# A minibinder on the head fiber protein from Enterobacterales

The surface that this minibinder covered was a pair of strands, the loop joining them, and a neighbouring patch where another loop ran into a helix. It belonged to the head fiber protein from Enterobacterales, and it offered both exposed hydrophobic side chains and backbone groups free to make hydrogen bonds. The 65-residue binder met it mainly with its second and third helices.

Target sequence, possibly a single domain of the protein: MSYTDYKIVVGANAEDLSTQMAEAIADGYQPLGQPLLQWGSFNLAQAVVKGTADGGGAGGSYTLPAASVAALGGVKLAAHQAPSTATDAAGLVTDFNALLTKLQGSGAMAGS

Starting binder: SPPDYLAELRAAKSDKEAVEVLSRLARDMNAALGAGDVRLIGELDRQVVAVKGTPRFKRVNHLLN

Structure prediction before any mutation:
Amino acid sequence: MSYTDYKIVVGANAEDLSTQMAEAIADGYQPLGQPLLQWGSFNLAQAVVKGTADGGGAGGSYTLPAASVAALGGVKLAAHQAPSTATDAAGLVTDFNALLTKLQGSGAMAGS
Amino acid sequence: SPPDYLAELRAAKSDKEAVEVLSRLARDMNAALGAGDVRLIGELDRQVVAVKGTPRFKRVNHLLN
Repeated sequence: MSYTDYKIVVGANAEDLSTQMAEAIADGYQPLGQPLLQWGSFNLAQAVVKGTADGGGAGGSYTLPAASVAALGGVKLAAHQAPSTATDAAGLVTDFNALLTKLQGSGAMAGS
Repeated sequence: SPPDYLAELRAAKSDKEAVEVLSRLARDMNAALGAGDVRLIGELDRQVVAVKGTPRFKRVNHLLN
């Protein structure tokens, strides 16, 4: 959690505060807490901040990381591998290596 | 509905009474803001604006600070 900026937006009445808040929002601020009436001036005040109080939640933008040998992640659908029709070991090795290449291309298996 | 705080302020017989009226208005406005009661906020905002324009408010505002 970190803020990068903080200020108090003040308005003489509700309409003025709304106008000032629209400008602050356009500048990248967001409200922090609720507005209040200042005792001495009888102006309305609203705290605003830049930054986020939490570091990405379930509702935020998320990009699924790719899988790696060290961490869970997403894989793509592997390319189609036809059933082998080989009748000898050399043909079977060729089909086996084609399958490995397709699995490596999907991200389900490391390329090296 | 909220009391007519402008009328109470005008009827106040002393600066102390006027400050007490203003204190109740401020308390009620802050409670409405905290509750998110949009209709009540609008009513109290109109009263706050009216109160701020009076000579009585300007006089006692010195005492608030």

All structures were computed, and every change in binding reflects how a structure prediction model rated that variant's interface, with nothing measured. Each candidate was made from, and compared with, the parent sequence, meaning the best design up to that point.

## The helices over the target's L37, W39 and F42

The first candidate carried V48I in helix 3, where the binder's valine rested against the target's L37 and F42. The binder bearing V48I was predicted to engage the target about as tightly as the parent sequence did, so the valine stayed. Isoleucine touched the same residues, and its extra carbon apparently fitted without adding anything useful.

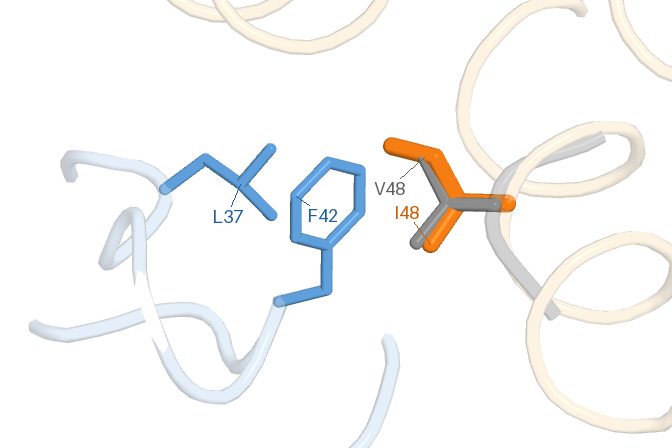
V48I beside the target's L37 and F42, with the old side chain in gray, the new one in orange and target residues in blue. Dashes in these pictures mark polar contacts in a single prediction; a bond that most other predictions lack is treated as absent in the text.

Next came S23H in helix 2, replacing a serine that lay against the target's W39. Under S23H, the predicted affinity hardly moved, and the substitution was left behind. Histidine also lay against W39, which suggested that a ring at this position offered the tryptophan no more than a small side chain had.

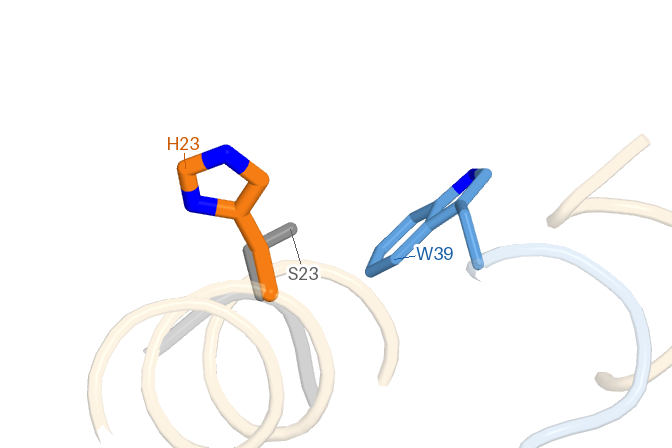
S23H with the target's W39.

L22I altered the adjacent binder residue, a leucine in contact with both W39 and F42 of the target. The affinity prediction came back lower, and leucine was retained. Isoleucine kept F42 but lost W39, and the binder's V49 also came away from the target's N13. Isoleucine branches closer to the backbone than leucine does, and that shape was probably less able to span the two aromatic rings.

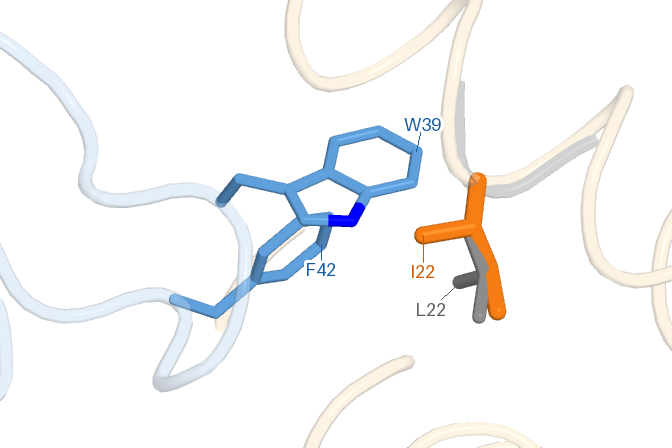
L22I with the target's W39 and F42.

## The strand edge and the binder's C-terminal end

N30M/L33M changed two residues further along helix 2. The binder's N30 had touched the target's L37 and hydrogen-bonded to its backbone, while L33 had covered the target's P35 and L36. This candidate was predicted to bind far less tightly than the parent sequence and was discarded. It could not be placed reliably on the target, so there were no new contacts to read. A methionine side chain cannot replace the asparagine's hydrogen bond, a plausible cause, but the two substitutions were not separated.

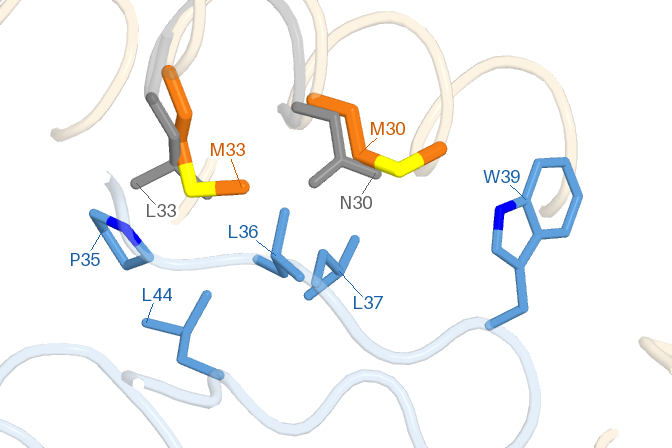
N30M/L33M with the target's P35, L36, L37, W39 and L44.

V38A/N65Q combined a helix 3 position that had no lasting contact with the target and the binder's terminal residue, which only grazed the target's G40. Predicted affinity moved upward, and this candidate became the parent sequence. A38 remained out of contact, and Q65 just brushed the target's W39. Elsewhere, the binder's N61 gained a hydrogen bond to the backbone of the target's G40, while its S23 lost contact with W39. The benefit may have come indirectly through that new bond, and it could not be assigned to either substitution.

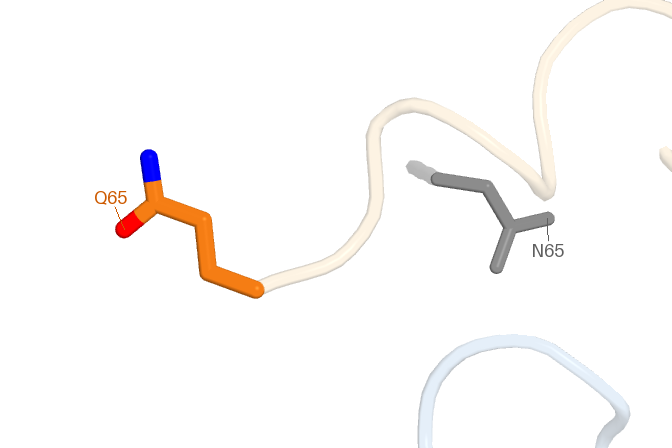
N65Q, with the old binder laid onto the new pose and no target residue near enough to draw.

A26P put proline into helix 2, where the alanine had sat against the target's W39 and F42. The computed affinity was down, and the proline was not kept. It had preserved those contacts and reached the target's L37, and the binder's N30 now touched the target's L36 too. Proline lacks the backbone NH that helical hydrogen bonding needs, so strain in the helix may have outweighed the added packing.

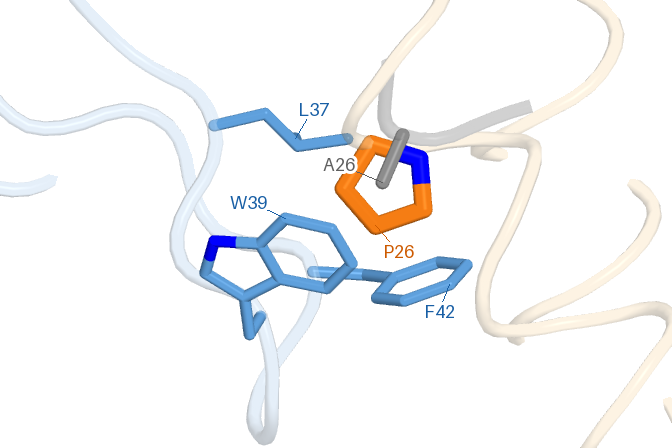
A26P with the target's L37, W39 and F42.

## Helix 3 and the target loop around G40

In D45L/L64M, the binder's aspartate had touched the target's A14 and hydrogen-bonded to its backbone, and the leucine, in the binder's tail, had leaned on the target's W39 and F42. The binder bearing this pair was expected to engage the target less tightly than the parent sequence, and neither change was adopted. L45 lay against the target's L44 instead of A14. M64 contacted W39, G40 and F42 and bonded to W39 through its own backbone, and the binder's V19, L22 and S23 also gained contact with W39. However, the binder's N61 lost its bond to G40, and its V49 left the target's N13. The extra packing seemed not to repay the lost bonds to A14 and G40, although either substitution could have been responsible.

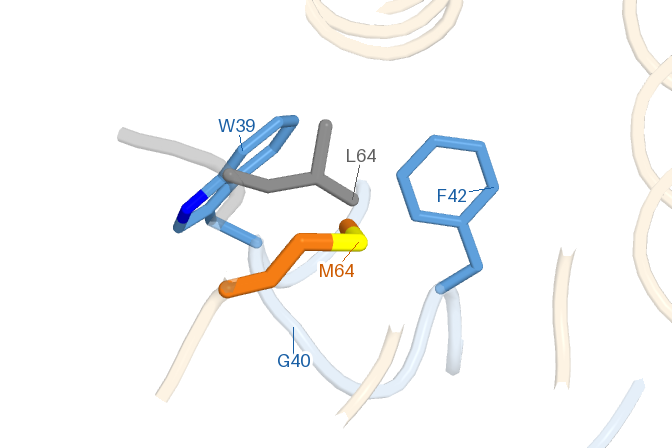
L64M with the target's W39, G40 and F42.

N30I/V48R replaced the binder's asparagine bonded to the backbone of the target's L37, together with the valine lying over L37 and F42. Under these substitutions the predicted affinity fell steeply, and the parent sequence stood. No trustworthy bound arrangement emerged. Isoleucine could not supply the side-chain hydrogen bond, and arginine brought a long, charged group to a hydrophobic site, so either might have been enough. Both candidates that had removed N30 had lost a reliable pose, though each carried a second change.

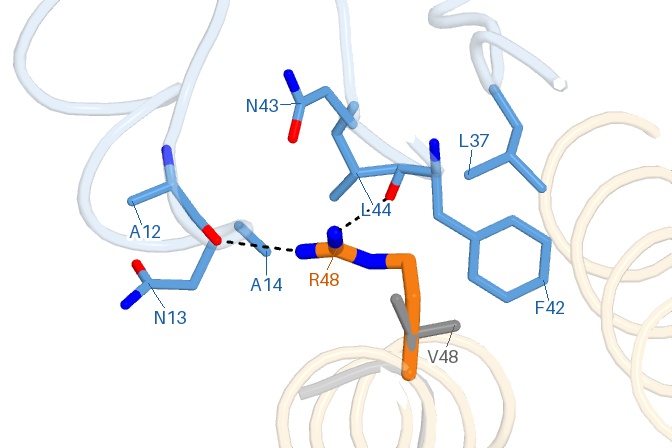
V48R with the target's A12, N13, A14, L37, F42, N43 and L44.

N61Q lengthened the helix 4 side chain that hydrogen-bonded to the backbone of the target's G40. The prediction put affinity higher, and N61Q joined V38A/N65Q in the parent sequence. Glutamine kept the bond, while the binder's S23 regained the target's W39 and its M29 reached the target's L44. The extra methylene may have let the amide hold G40 while helix 2 settled more comfortably.

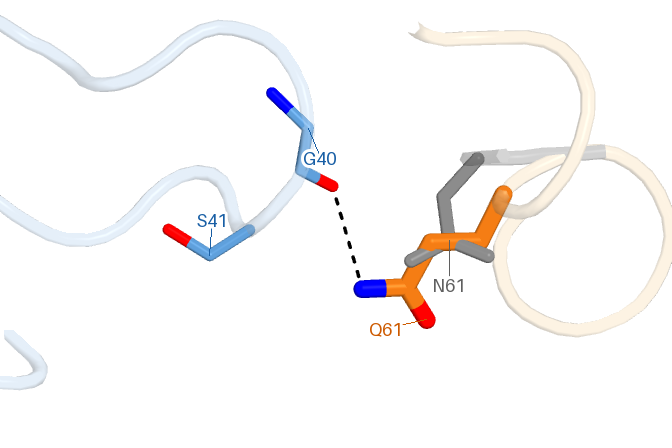
N61Q with the target's G40 and S41.

G34L/L64V changed a helix 2 glycine that only skimmed the target's Q34, along with the tail leucine on the target's W39 and F42. This binder was modelled as engaging the target far less tightly than the parent sequence, and it was dropped. L34 still scarcely met Q34, V64 kept W39 but lost F42, and the binder's M29 parted from the target's L44. Valine was probably too short to cover both rings, but replacing the glycine may have had a cost of its own.

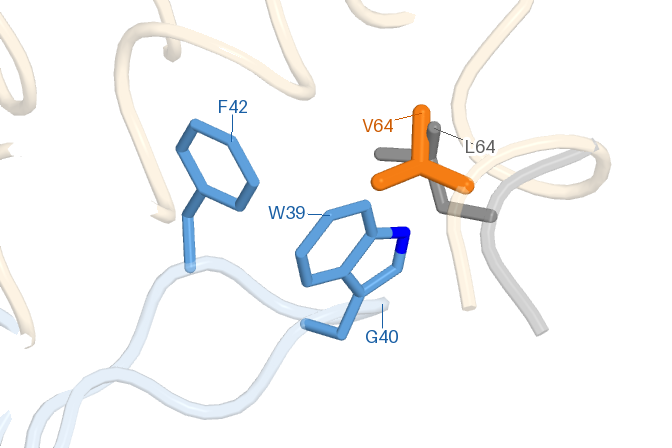
L64V with the target's W39, G40 and F42.

## The hydrophobic patch and its margins

A26H returned to the helix 2 alanine facing the target's W39 and F42. Under A26H the computed affinity rose, and the histidine was carried forward in the parent sequence. It contacted the target's L37, W39 and F42 and formed a hydrogen bond to the L37 backbone, although the binder's M29 lost its contact with the target's L44. Proline had reached the same residues with the opposite result, so the likely advantage was the hydrogen bond, made by a residue that a helix accommodates more easily.

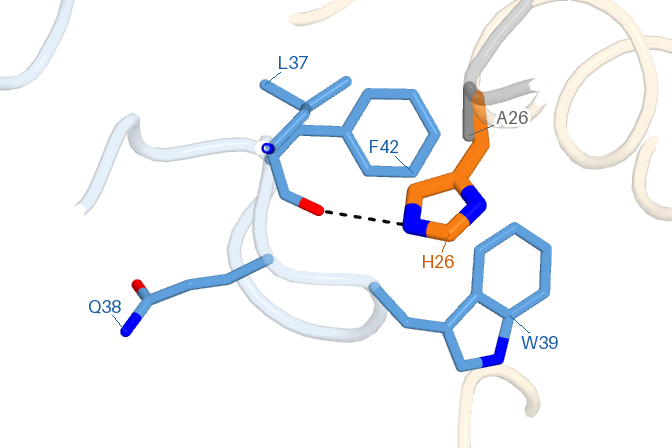
A26H with the target's L37, Q38, W39 and F42.

G53E added a charged side chain at a helix 3 position that made no consistent contact with the target. Predicted affinity came out essentially flat, and glycine remained. The glutamate found no steady partner on the target either, which presumably explained the lack of effect.

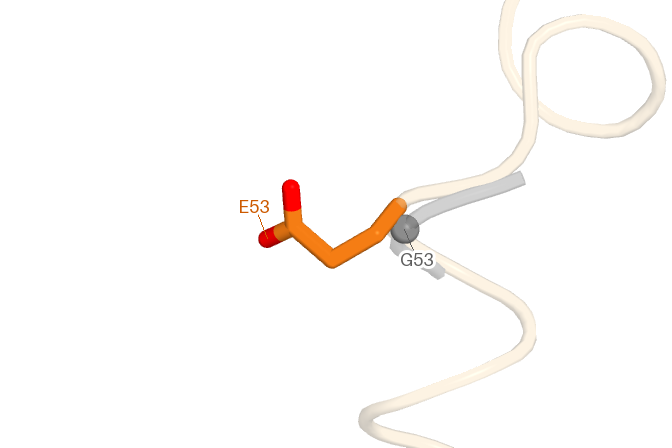
G53E, with no target residue close enough to be shown.

L25I/V48I placed isoleucines at two binder positions touching the target's F42, the second of which also touched L37. The binder bearing both was predicted to hold the target about as tightly as the parent sequence, which was kept. Each isoleucine reproduced its predecessor's contacts, consistent with some tolerance for similar aliphatic shapes.

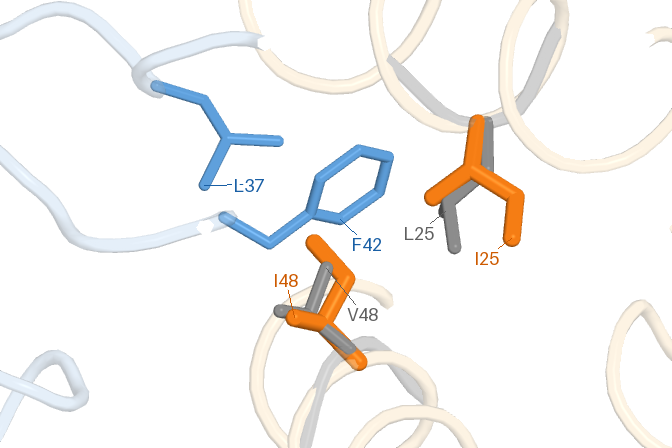
L25I/V48I with the target's L37 and F42.

L25I was then made alone, at the helix 2 leucine resting on the target's F42. The modelled affinity stayed about where it was, and the change was not taken up. Isoleucine still met F42. The same exchange had been costly at binder position 22, perhaps because that leucine had two rings to reach and this one only F42.

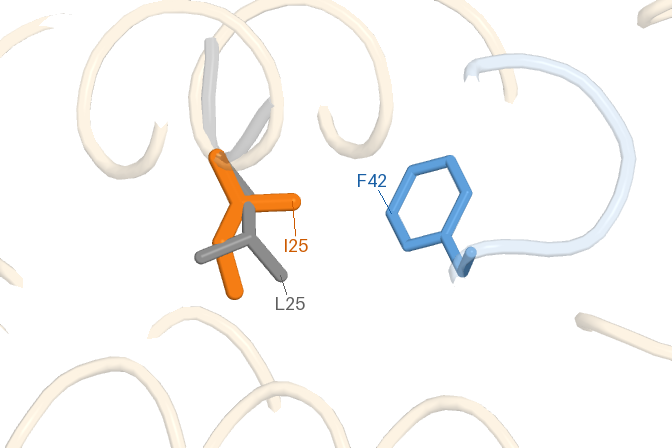
L25I with the target's F42.

E8Q/L25I paired that substitution over F42 with the removal of a charge in helix 1, where the glutamate had no regular target contact. The affinity prediction was again about level, leaving the parent sequence unchanged. Q8 stayed off the interface and I25 stayed on F42, so the charge appeared to matter little.

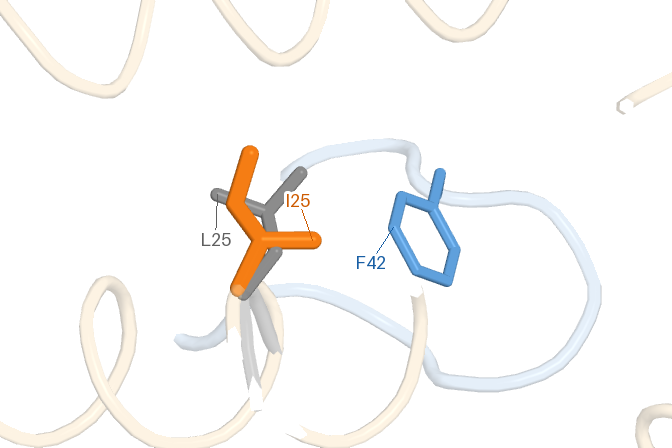
L25I, from the E8Q/L25I candidate, with the target's F42.

V48W put tryptophan in place of the binder's valine over the target's L37 and F42. This binder was predicted to engage the target far less tightly than the parent sequence and was set aside. The tryptophan retained both contacts, added the target's N13 and L44, and hydrogen-bonded to the F42 backbone, so the contacts alone did not explain the loss. Since isoleucine had been tolerated here, the much larger ring may have crowded the site and disturbed the seating of the helices.

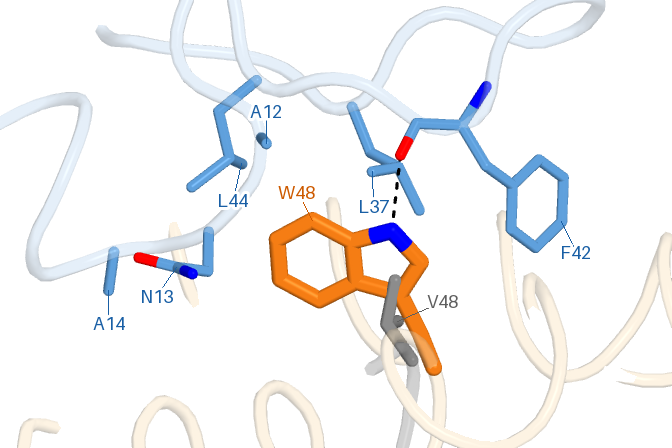
V48W with the target's A12, N13, A14, L37, F42 and L44.

D28A removed a helix 2 carboxylate that had no persistent contact with the target. Under D28A the expected affinity showed no real movement, and aspartate was retained. Alanine likewise stayed clear of the target. The backbone of the binder's L64 gained a hydrogen bond to the target's W39, apparently to little benefit.

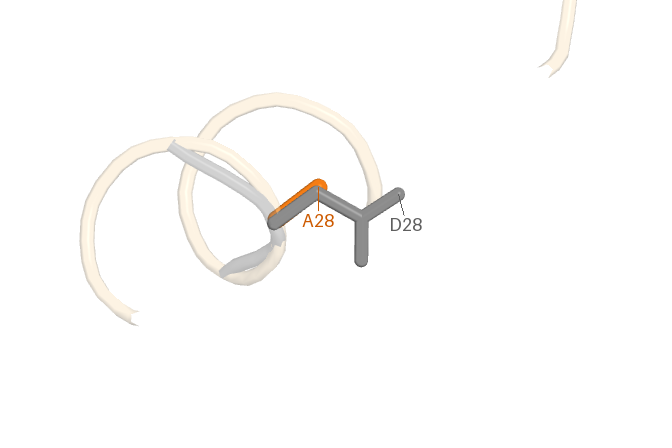
D28A, with no target residue near enough to appear.

V48I was tried singly on the current parent sequence, whose valine still lay on the target's L37 and F42. Predicted affinity registered about the same, and valine stayed. Isoleucine again made the same contacts, suggesting that the substitutions adopted along the way had not changed what this site would accept.

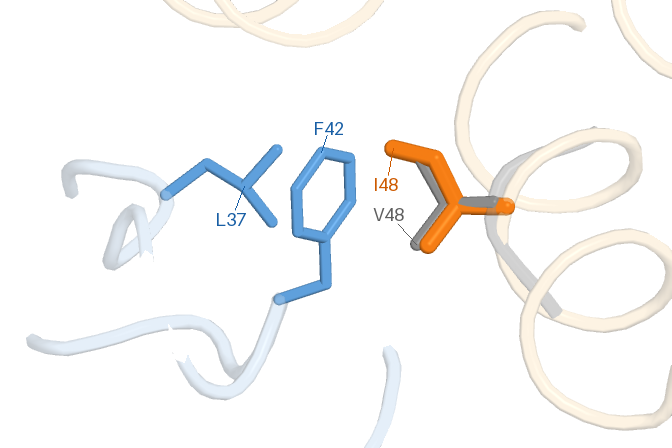
V48I with the target's L37 and F42.

## The whole interface

The best design was A26H/V38A/N61Q/N65Q. It was predicted to bind far better than the starting binder, and its interface was modelled with confidence.

Final binder: SPPDYLAELRAAKSDKEAVEVLSRLHRDMNAALGAGDARLIGELDRQVVAVKGTPRFKRVQHLLQ

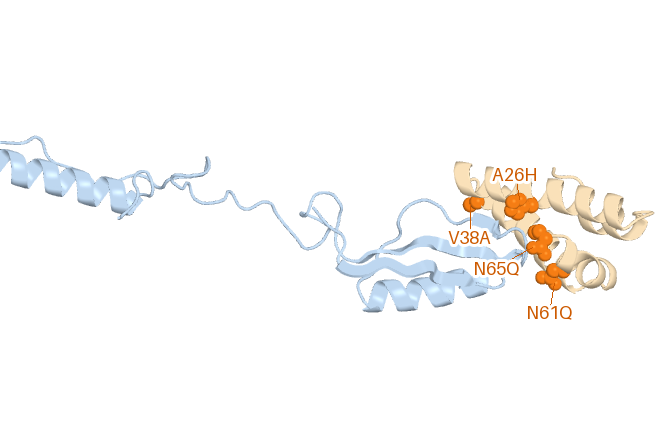
The final complex, with the target in pale blue, the binder in pale orange and the side chains that differ from the start as orange spheres.

The predictions favored a binder that covered the target's L37, W39 and F42 with well-fitted, mostly hydrophobic side chains. The binder's L22, H26 and L64 each spanned both aromatic rings, supported by V19 and S23 on W39, by L25, V48 and F57 on F42, and by M29 on L37. Leucine was preferred to isoleucine at position 22, either served at 25, and position 48 suited valine or isoleucine. At the margins, the binder's L33 covered the target's P35 and L36, and its V49 met N13.

Around that patch, the favored design used polar side chains to hold the target's backbone: H26 and N30 bonded to L37, D45 to A14, K52 to A12 and F42, and Q61 to G40. Histidine at 26 and glutamine at 61 were each supported by a single substitution. The case for N30, L33, D45 and L64 rested on paired changes, and K52, which also bonded to the target's N43, was never varied.

The predictions argued against proline at binder position 26 and tryptophan at 48. With less certainty, they also argued against arginine at 48, a shorter side chain at 64, and hydrophobic replacements at 30 or 45. Added contact was no guarantee of better predicted binding, and the favored side chains were those that fitted the available space while preserving the hydrogen bonds to the target's backbone.